# Side-chain chemistry of a nanobody interface with a bacterial VOC family protein

The site on this bacterial VOC family protein is largely polar. Its helices expose acidic and basic side chains close together, alongside threonines and a glycine-containing loop. A binder must complement those charges and also find close packing on a surface with few exposed hydrophobic groups. All structures and changes in binding described here are computed, with none measured in the lab.

Target sequence: MAVKPIPEGYPQVSPYLIVPDVPRLIDFLTQAFGATEIQRHEDSAGAVAHAEVRIGDSVIMMGGTTDQWPPFPGAVYVYVEDVDAAYRRALETGATSLNEPADQFYGDRCAGVKDTNGNMWFIGTRIEDLSKEEMARRNKVEMEKRAQAAAKAAPPAT

Starting nanobody (VHH) sequence: QVQLQESGGGLVQPGGSLRLSCAASGSTSSILFFGWYRQAPGKQREQVATIFRSGSTRYADSVKGRFTISRDNAKNTVYLQMNSLKPEDTAVYYCNAAYNDSEGKLYDSWGQGTQVTVSS

Modelled complex:
């Protein structure tokens, strides 16, 4: 039987997170997103050197920090059926809030959390499908609003 | 489908101890983690403790060092050992289990609750 270059059950692209506390990251992903463990590999000292979890159709890979592999906080966007529930569960694991759930101009209800390893998780539920034209129009309005807000916050010229 | 049944609540004096139990039945192999929550009258339900499949645990700051969550996988039972109880621990305590369905959607099951009253 021929070897499959892209293994069955793996997407072509998977995030790889390098963190100081792999077991804590697995617990966060389990509680927030219902992640299930695929693999776990320990080094000779019993620390988790590599692990993989499944979230829906996706895989998150992770490894522990070493002198060669320092921590490198990542940012991941995760679509879920209920962003309010996922956000609540994420906070219950000890994650801190970046943004409370709110409807965004681009048609997602979105929240943000930072896990205890320092990774940022943007959590979204698609609540509105937008045409390319409507998205462009809303984006233009949003950028003008942000430009006005930035102008008001700027210190006075001396 | 997961069903949960709590037991072990009651009336206890300040400084006393209680051990709560939560027996799980049904599709227990699909459970990802268990938790204990509590709700005092007029308050929102709050997290108390969580135990994951890996055996790692997490506690609310208000109970750290006094409460211990543990599990017996052979009996599908989760315990909350509550020591050094205070009047502010008075609440209905709920067992929670989280599990995936066949499509990967995360669900919660809740027990009916067991009353813990700490009073002299």

Residues are numbered sequentially along each chain, without an antibody numbering scheme. Each trial makes one mutation in the reference, the best design up to that point.

Initially, the binder's CDR1 lies against target T30, Q31 and G34, while CDR2 reaches D27, Q31 and T93. CDR3 meets target G34, E81 and R89, and the binder's framework residues Y37 and Q47 engage target E92.

## L32->R

L32->R ranks far lower than the starting design. In CDR1, the leucine rests against target T30 and G34, whereas the arginine variant has no reliable modelled pose. A long, charged side chain probably fits poorly against this small uncharged patch.

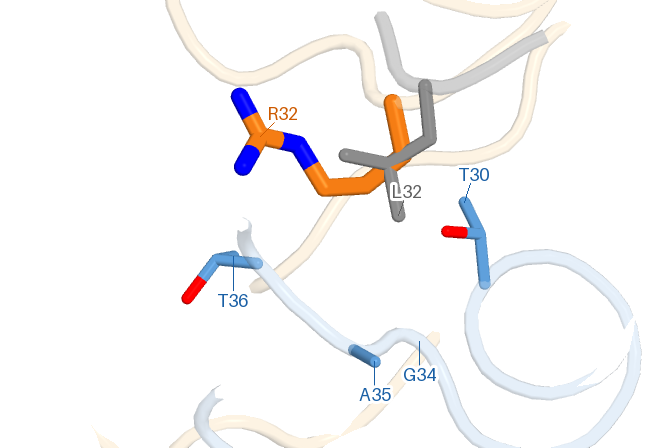
L32->R near target T30 and G34, with the old side chain gray, the new one orange and target residues blue. Only one of the repeated predictions is pictured each time, with dashes for its possible hydrogen bonds; the discussion ignores those that don't recur across predictions.

## L32->V

L32->V is predicted to diminish binding sharply. Valine keeps the hydrophobic character, yet the complex cannot be modelled with confidence. Shorter and branched nearer the backbone, it may not reproduce leucine's fit against target T30 and G34.

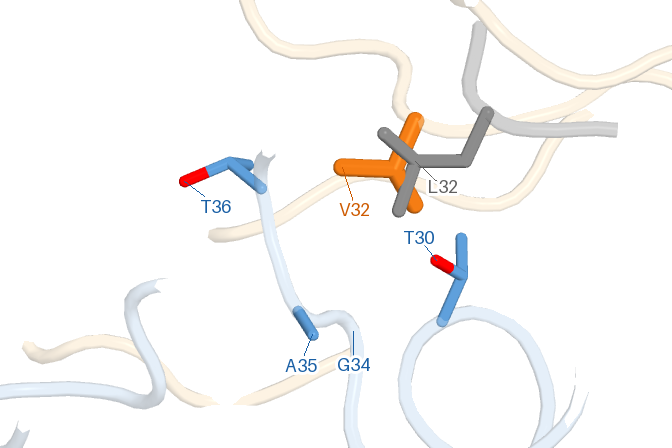
L32->V beside target T30, G34, A35 and T36.

## S54->D

S54->D scores far below the reference. This CDR2 serine only grazes target D27, and the aspartate variant finds no dependable placement. Repulsion between the two carboxylates is a plausible cause.

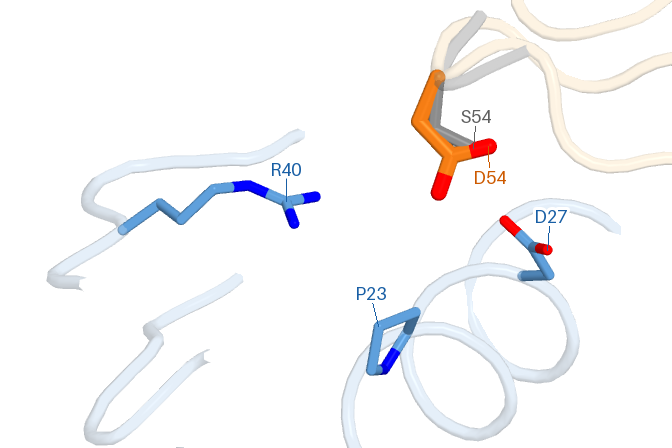
S54->D laid onto the earlier design's pose, near target D27 and R40.

## D108->E

D108->E is predicted to boost binding greatly. The CDR3 aspartate forms a salt bridge with target R89 alone. Glutamate bridges both R88 and R89 and packs against R89, while binder Y37 gains a hydrogen bond to R88. The extra methylene apparently brings the charge within reach of both arginines. This variant becomes the reference.

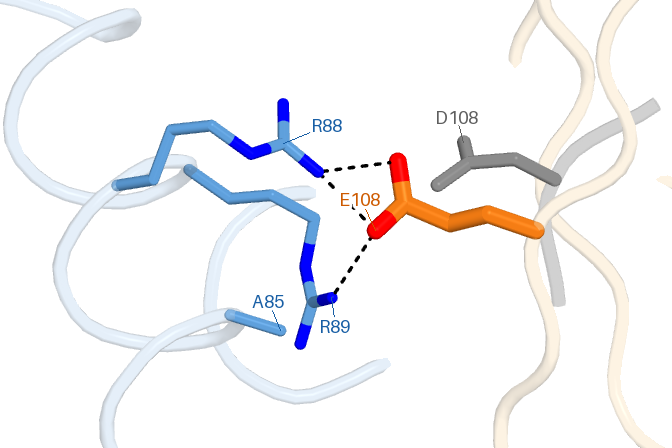
D108->E with target A85, R88 and R89.

## F33->E

With F33->E, the design ranks far lower. The binder's CDR1 phenylalanine lies across target T30 and Q31, and glutamate leaves the pose uncertain. Losing the ring's broad nonpolar face probably removes important packing.

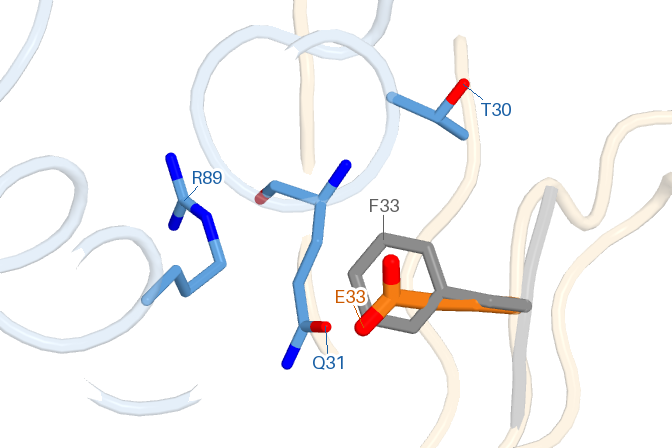
Binder F33->E laid onto the earlier design's pose, near target T30, Q31 and R89.

## S54->H

S54->H scores about level with the reference, which is retained. Histidine makes no persistent target contact, and the hydrogen bond from binder Q47 to the backbone of target E92 disappears. The position seems to accept a larger, mostly neutral residue, suggesting that charge was aspartate's problem.

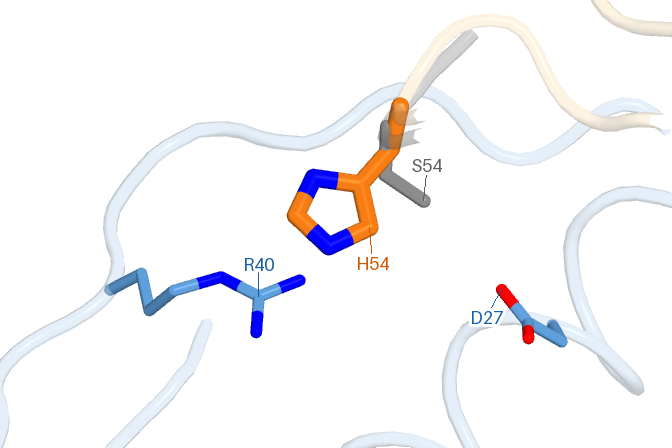
S54->H near target D27 and R40.

## L32->M

L32->M falls far below the reference in score. Leucine contacts target G34 in the current reference, while methionine lies against T30 and T36 instead, and binder Q47 loses its backbone hydrogen bond. Even a hydrophobic residue of similar size appears unable to replace leucine's fit at G34.

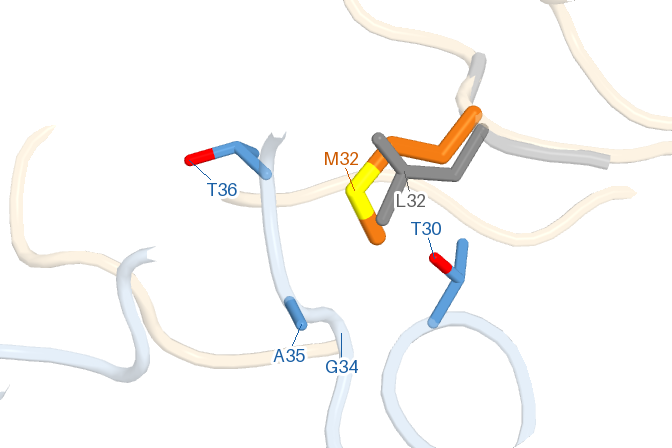
L32->M among target T30, G34 and T36.

## S56->D

S56->D leaves predicted binding essentially unchanged and is not adopted. The CDR2 serine hydrogen-bonds to target D27. Aspartate packs against D27 instead, bringing like charges together, and binder Q47 loses its backbone hydrogen bond. These contacts do not explain why the mutation is tolerated.

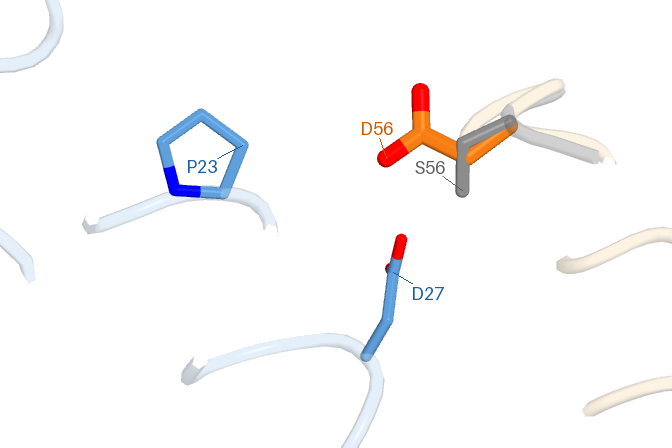
S56->D beside target P23 and D27.

## L32->F

A large drop in predicted binding follows L32->F. Leucine's contact with target G34 gives way to a complex with no trustworthy pose. Glycine allows a close approach to the target backbone, where a rigid ring may be hard to accommodate.

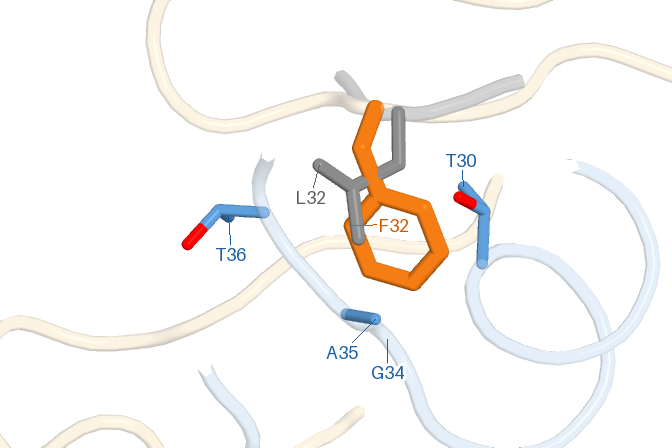
L32->F near target T30, G34 and T36.

## L106->E

L106->E ranks far lower than the reference. This CDR3 leucine nestles against target G34 and R89, but the glutamate variant cannot be placed reliably. Although an arginine is nearby, the position probably needs nonpolar packing more than an opposite charge.

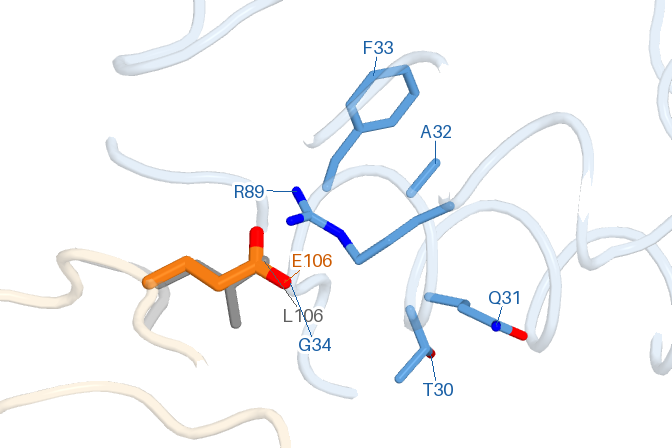
L106->E laid onto the earlier design's pose, near target F33, G34 and R89.

## E108->Q

E108->Q is predicted to diminish binding. Glutamine has nearly the same shape as glutamate but no charge, and it only brushes target R89. Both salt bridges vanish, as do the hydrogen bonds from binder Y37 to R88 and from binder Q47 to the E92 backbone. The comparison suggests that length helps only when it delivers a negative charge.

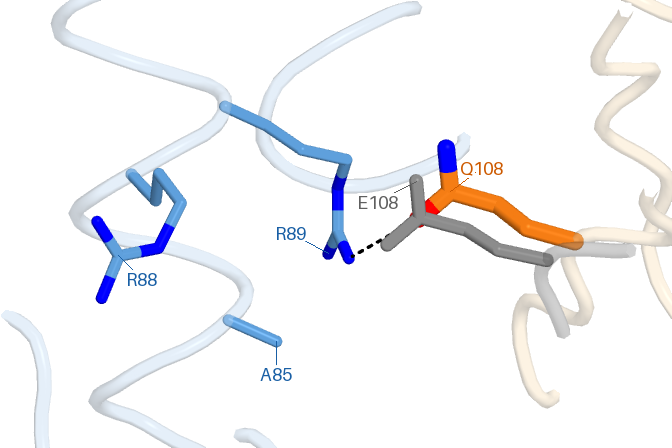
E108->Q facing target R88 and R89.

## S56->L

S56->L scores far below the reference. Leucine cannot make serine's hydrogen bond and scarcely meets target D27. Binder F52 also loses its D27 contact and Q47 its backbone hydrogen bond, although L106 gains packing on target F33. Since aspartate is tolerated, the position may need a small polar residue more than that particular hydrogen bond.

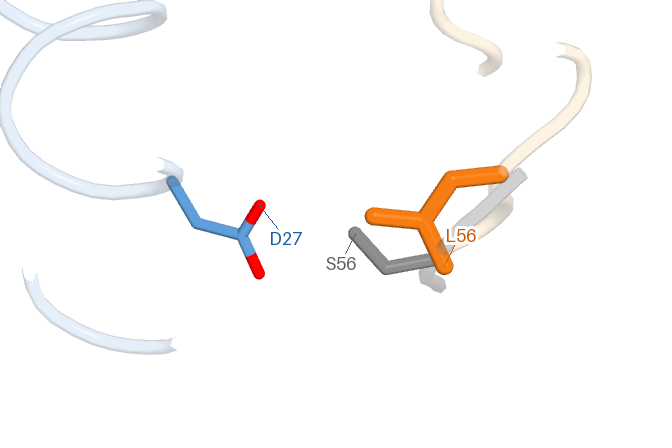
S56->L beside target D27.

## L106->P

L106->P is predicted to weaken binding severely. The leucine's packing on target G34 and R89 is replaced by an unresolved pose. Proline is nonpolar but short, and it constrains the backbone, so it may both leave a gap and distort CDR3.

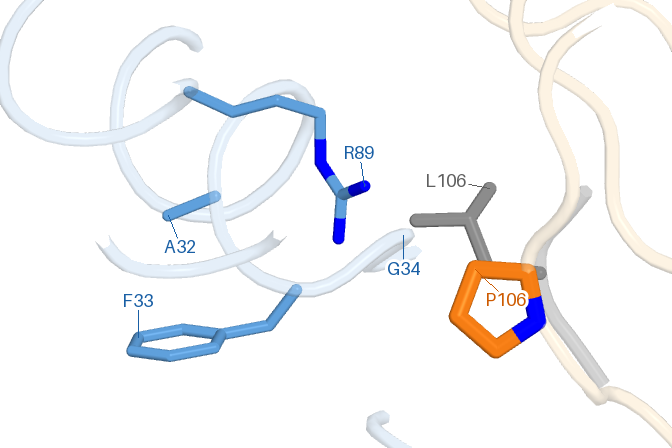
L106->P near target F33, G34 and R89.

## F33->S

The F33->S variant ranks far lower. Serine trades the ring's packing on target T30 and Q31 for a hydrogen bond to Q31. Elsewhere, binder F52 gains contact with target T93, binder S54 hydrogen-bonds to D27, and binder L106 reaches target F33. These additions apparently cannot compensate for the missing ring, consistent with the glutamate result.

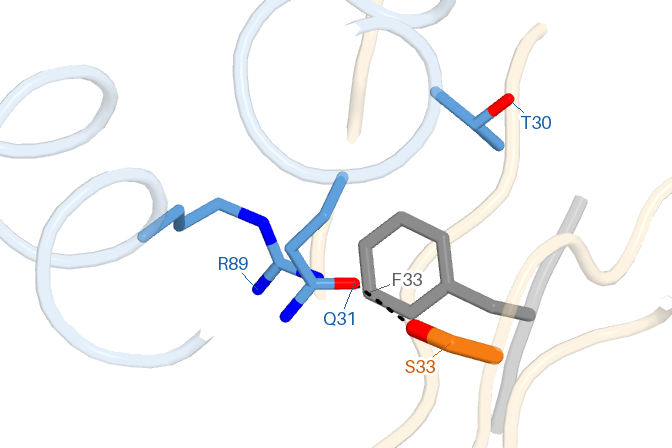
Binder F33->S with target T30, Q31 and R89.

## E108->K

E108->K scores far below the reference. The glutamate's salt bridges to target R88 and R89 cannot form with lysine, and no convincing pose emerges. A positive charge facing two arginines is likely repelled, which fits a larger penalty than that of neutral glutamine.

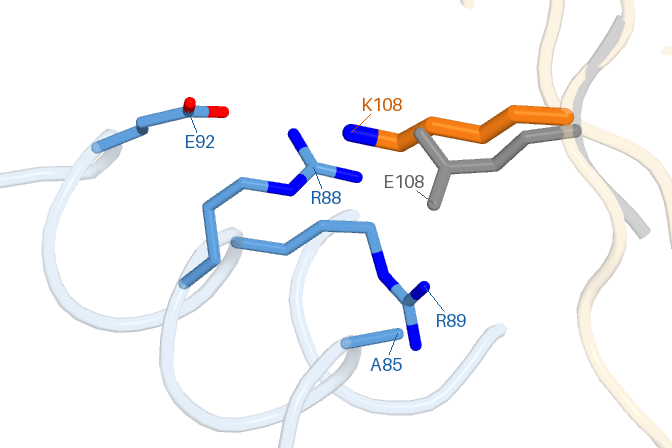
E108->K laid onto the earlier design's pose, near target R88, R89 and E92.

## L32->Y

L32->Y sharply diminishes predicted binding. Like phenylalanine, tyrosine yields no reliable pose in place of leucine's contact with target G34. Smaller, larger, more flexible and charged replacements all fare badly, pointing to a specific shape requirement.

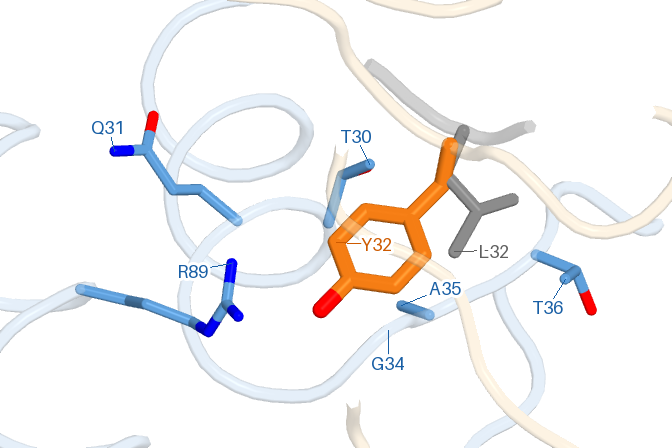
L32->Y near target T30, Q31, G34 and T36.

## F52->L

F52->L ranks higher than the reference and replaces it. The CDR2 phenylalanine packs on target D27, T30 and Q31, and leucine keeps the first two contacts. Binder F33 gains packing on target R89, so the smaller residue may let its neighbours settle differently. Binder Q47 loses its backbone hydrogen bond to E92, which therefore seems dispensable.

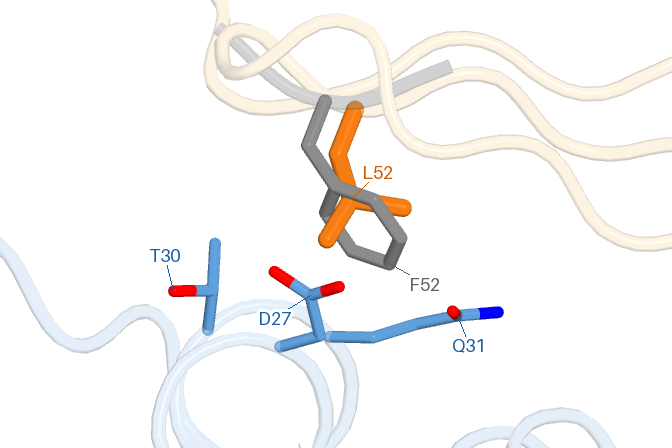
F52->L against target D27, T30 and Q31.

## A98->G

A98->G is predicted to boost binding and is carried forward. Neither alanine nor glycine at this CDR3 position holds a lasting target contact. Binder L106 picks up packing on target R89, a contact also seen in earlier designs, while binder F33 loses T30. Glycine may allow the loop to adjust, but the contacts do not establish a cause.

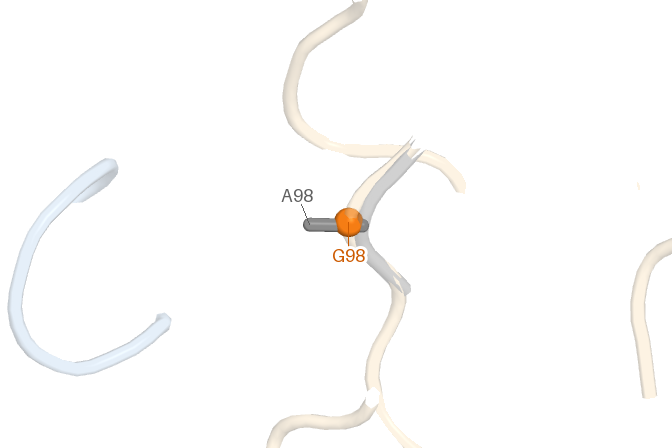
A98->G, with no target residue close enough to be drawn.

## The final design

The best design carries D108->E/F52->L/A98->G. It ranks far higher than the starting design, and its interface is predicted with confidence.

Final sequence: QVQLQESGGGLVQPGGSLRLSCAASGSTSSILFFGWYRQAPGKQREQVATILRSGSTRYADSVKGRFTISRDNAKNTVYLQMNSLKPEDTAVYYCNAGYNDSEGKLYESWGQGTQVTVSS

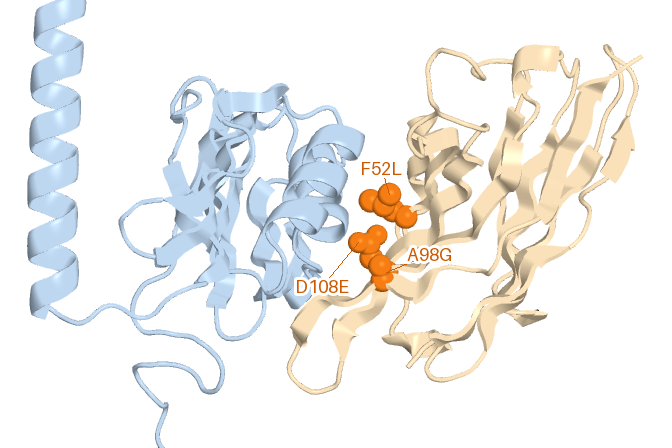
The final complex, with the target pale blue, the binder pale orange and side chains that differ from the start shown as orange spheres.

## What the target wants from a binder

The predictions favor a negative charge at binder position 108 with enough reach for both target R88 and R89. Glutamate ranks above aspartate and glutamine, and lysine is strongly disfavored.

They also favor nonpolar packing around target Q31, G34 and R89, supplied by binder L32, F33 and L106. Every tested replacement of these residues scores far lower, including hydrophobic ones at position 32.

Near target D27, the models prefer leucine to phenylalanine at binder position 52 and accept small polar residues at 54 and 56, where both serines hydrogen-bond to D27 in the final design. Glycine is preferred to alanine at 98, probably through an indirect effect.

Other modelled contacts are untested by mutation: binder Y37 with target R88 and E92, Q47 with E92, R58 with the E92 and T93 backbone, N100 with the G34 backbone, and K105 with E81. Binder R58 also sits near the like charge of target R24.

The predictions argue against charge at binder positions 32, 33 and 106, serine at 33, proline at 106, aspartate at 54 and leucine at 56.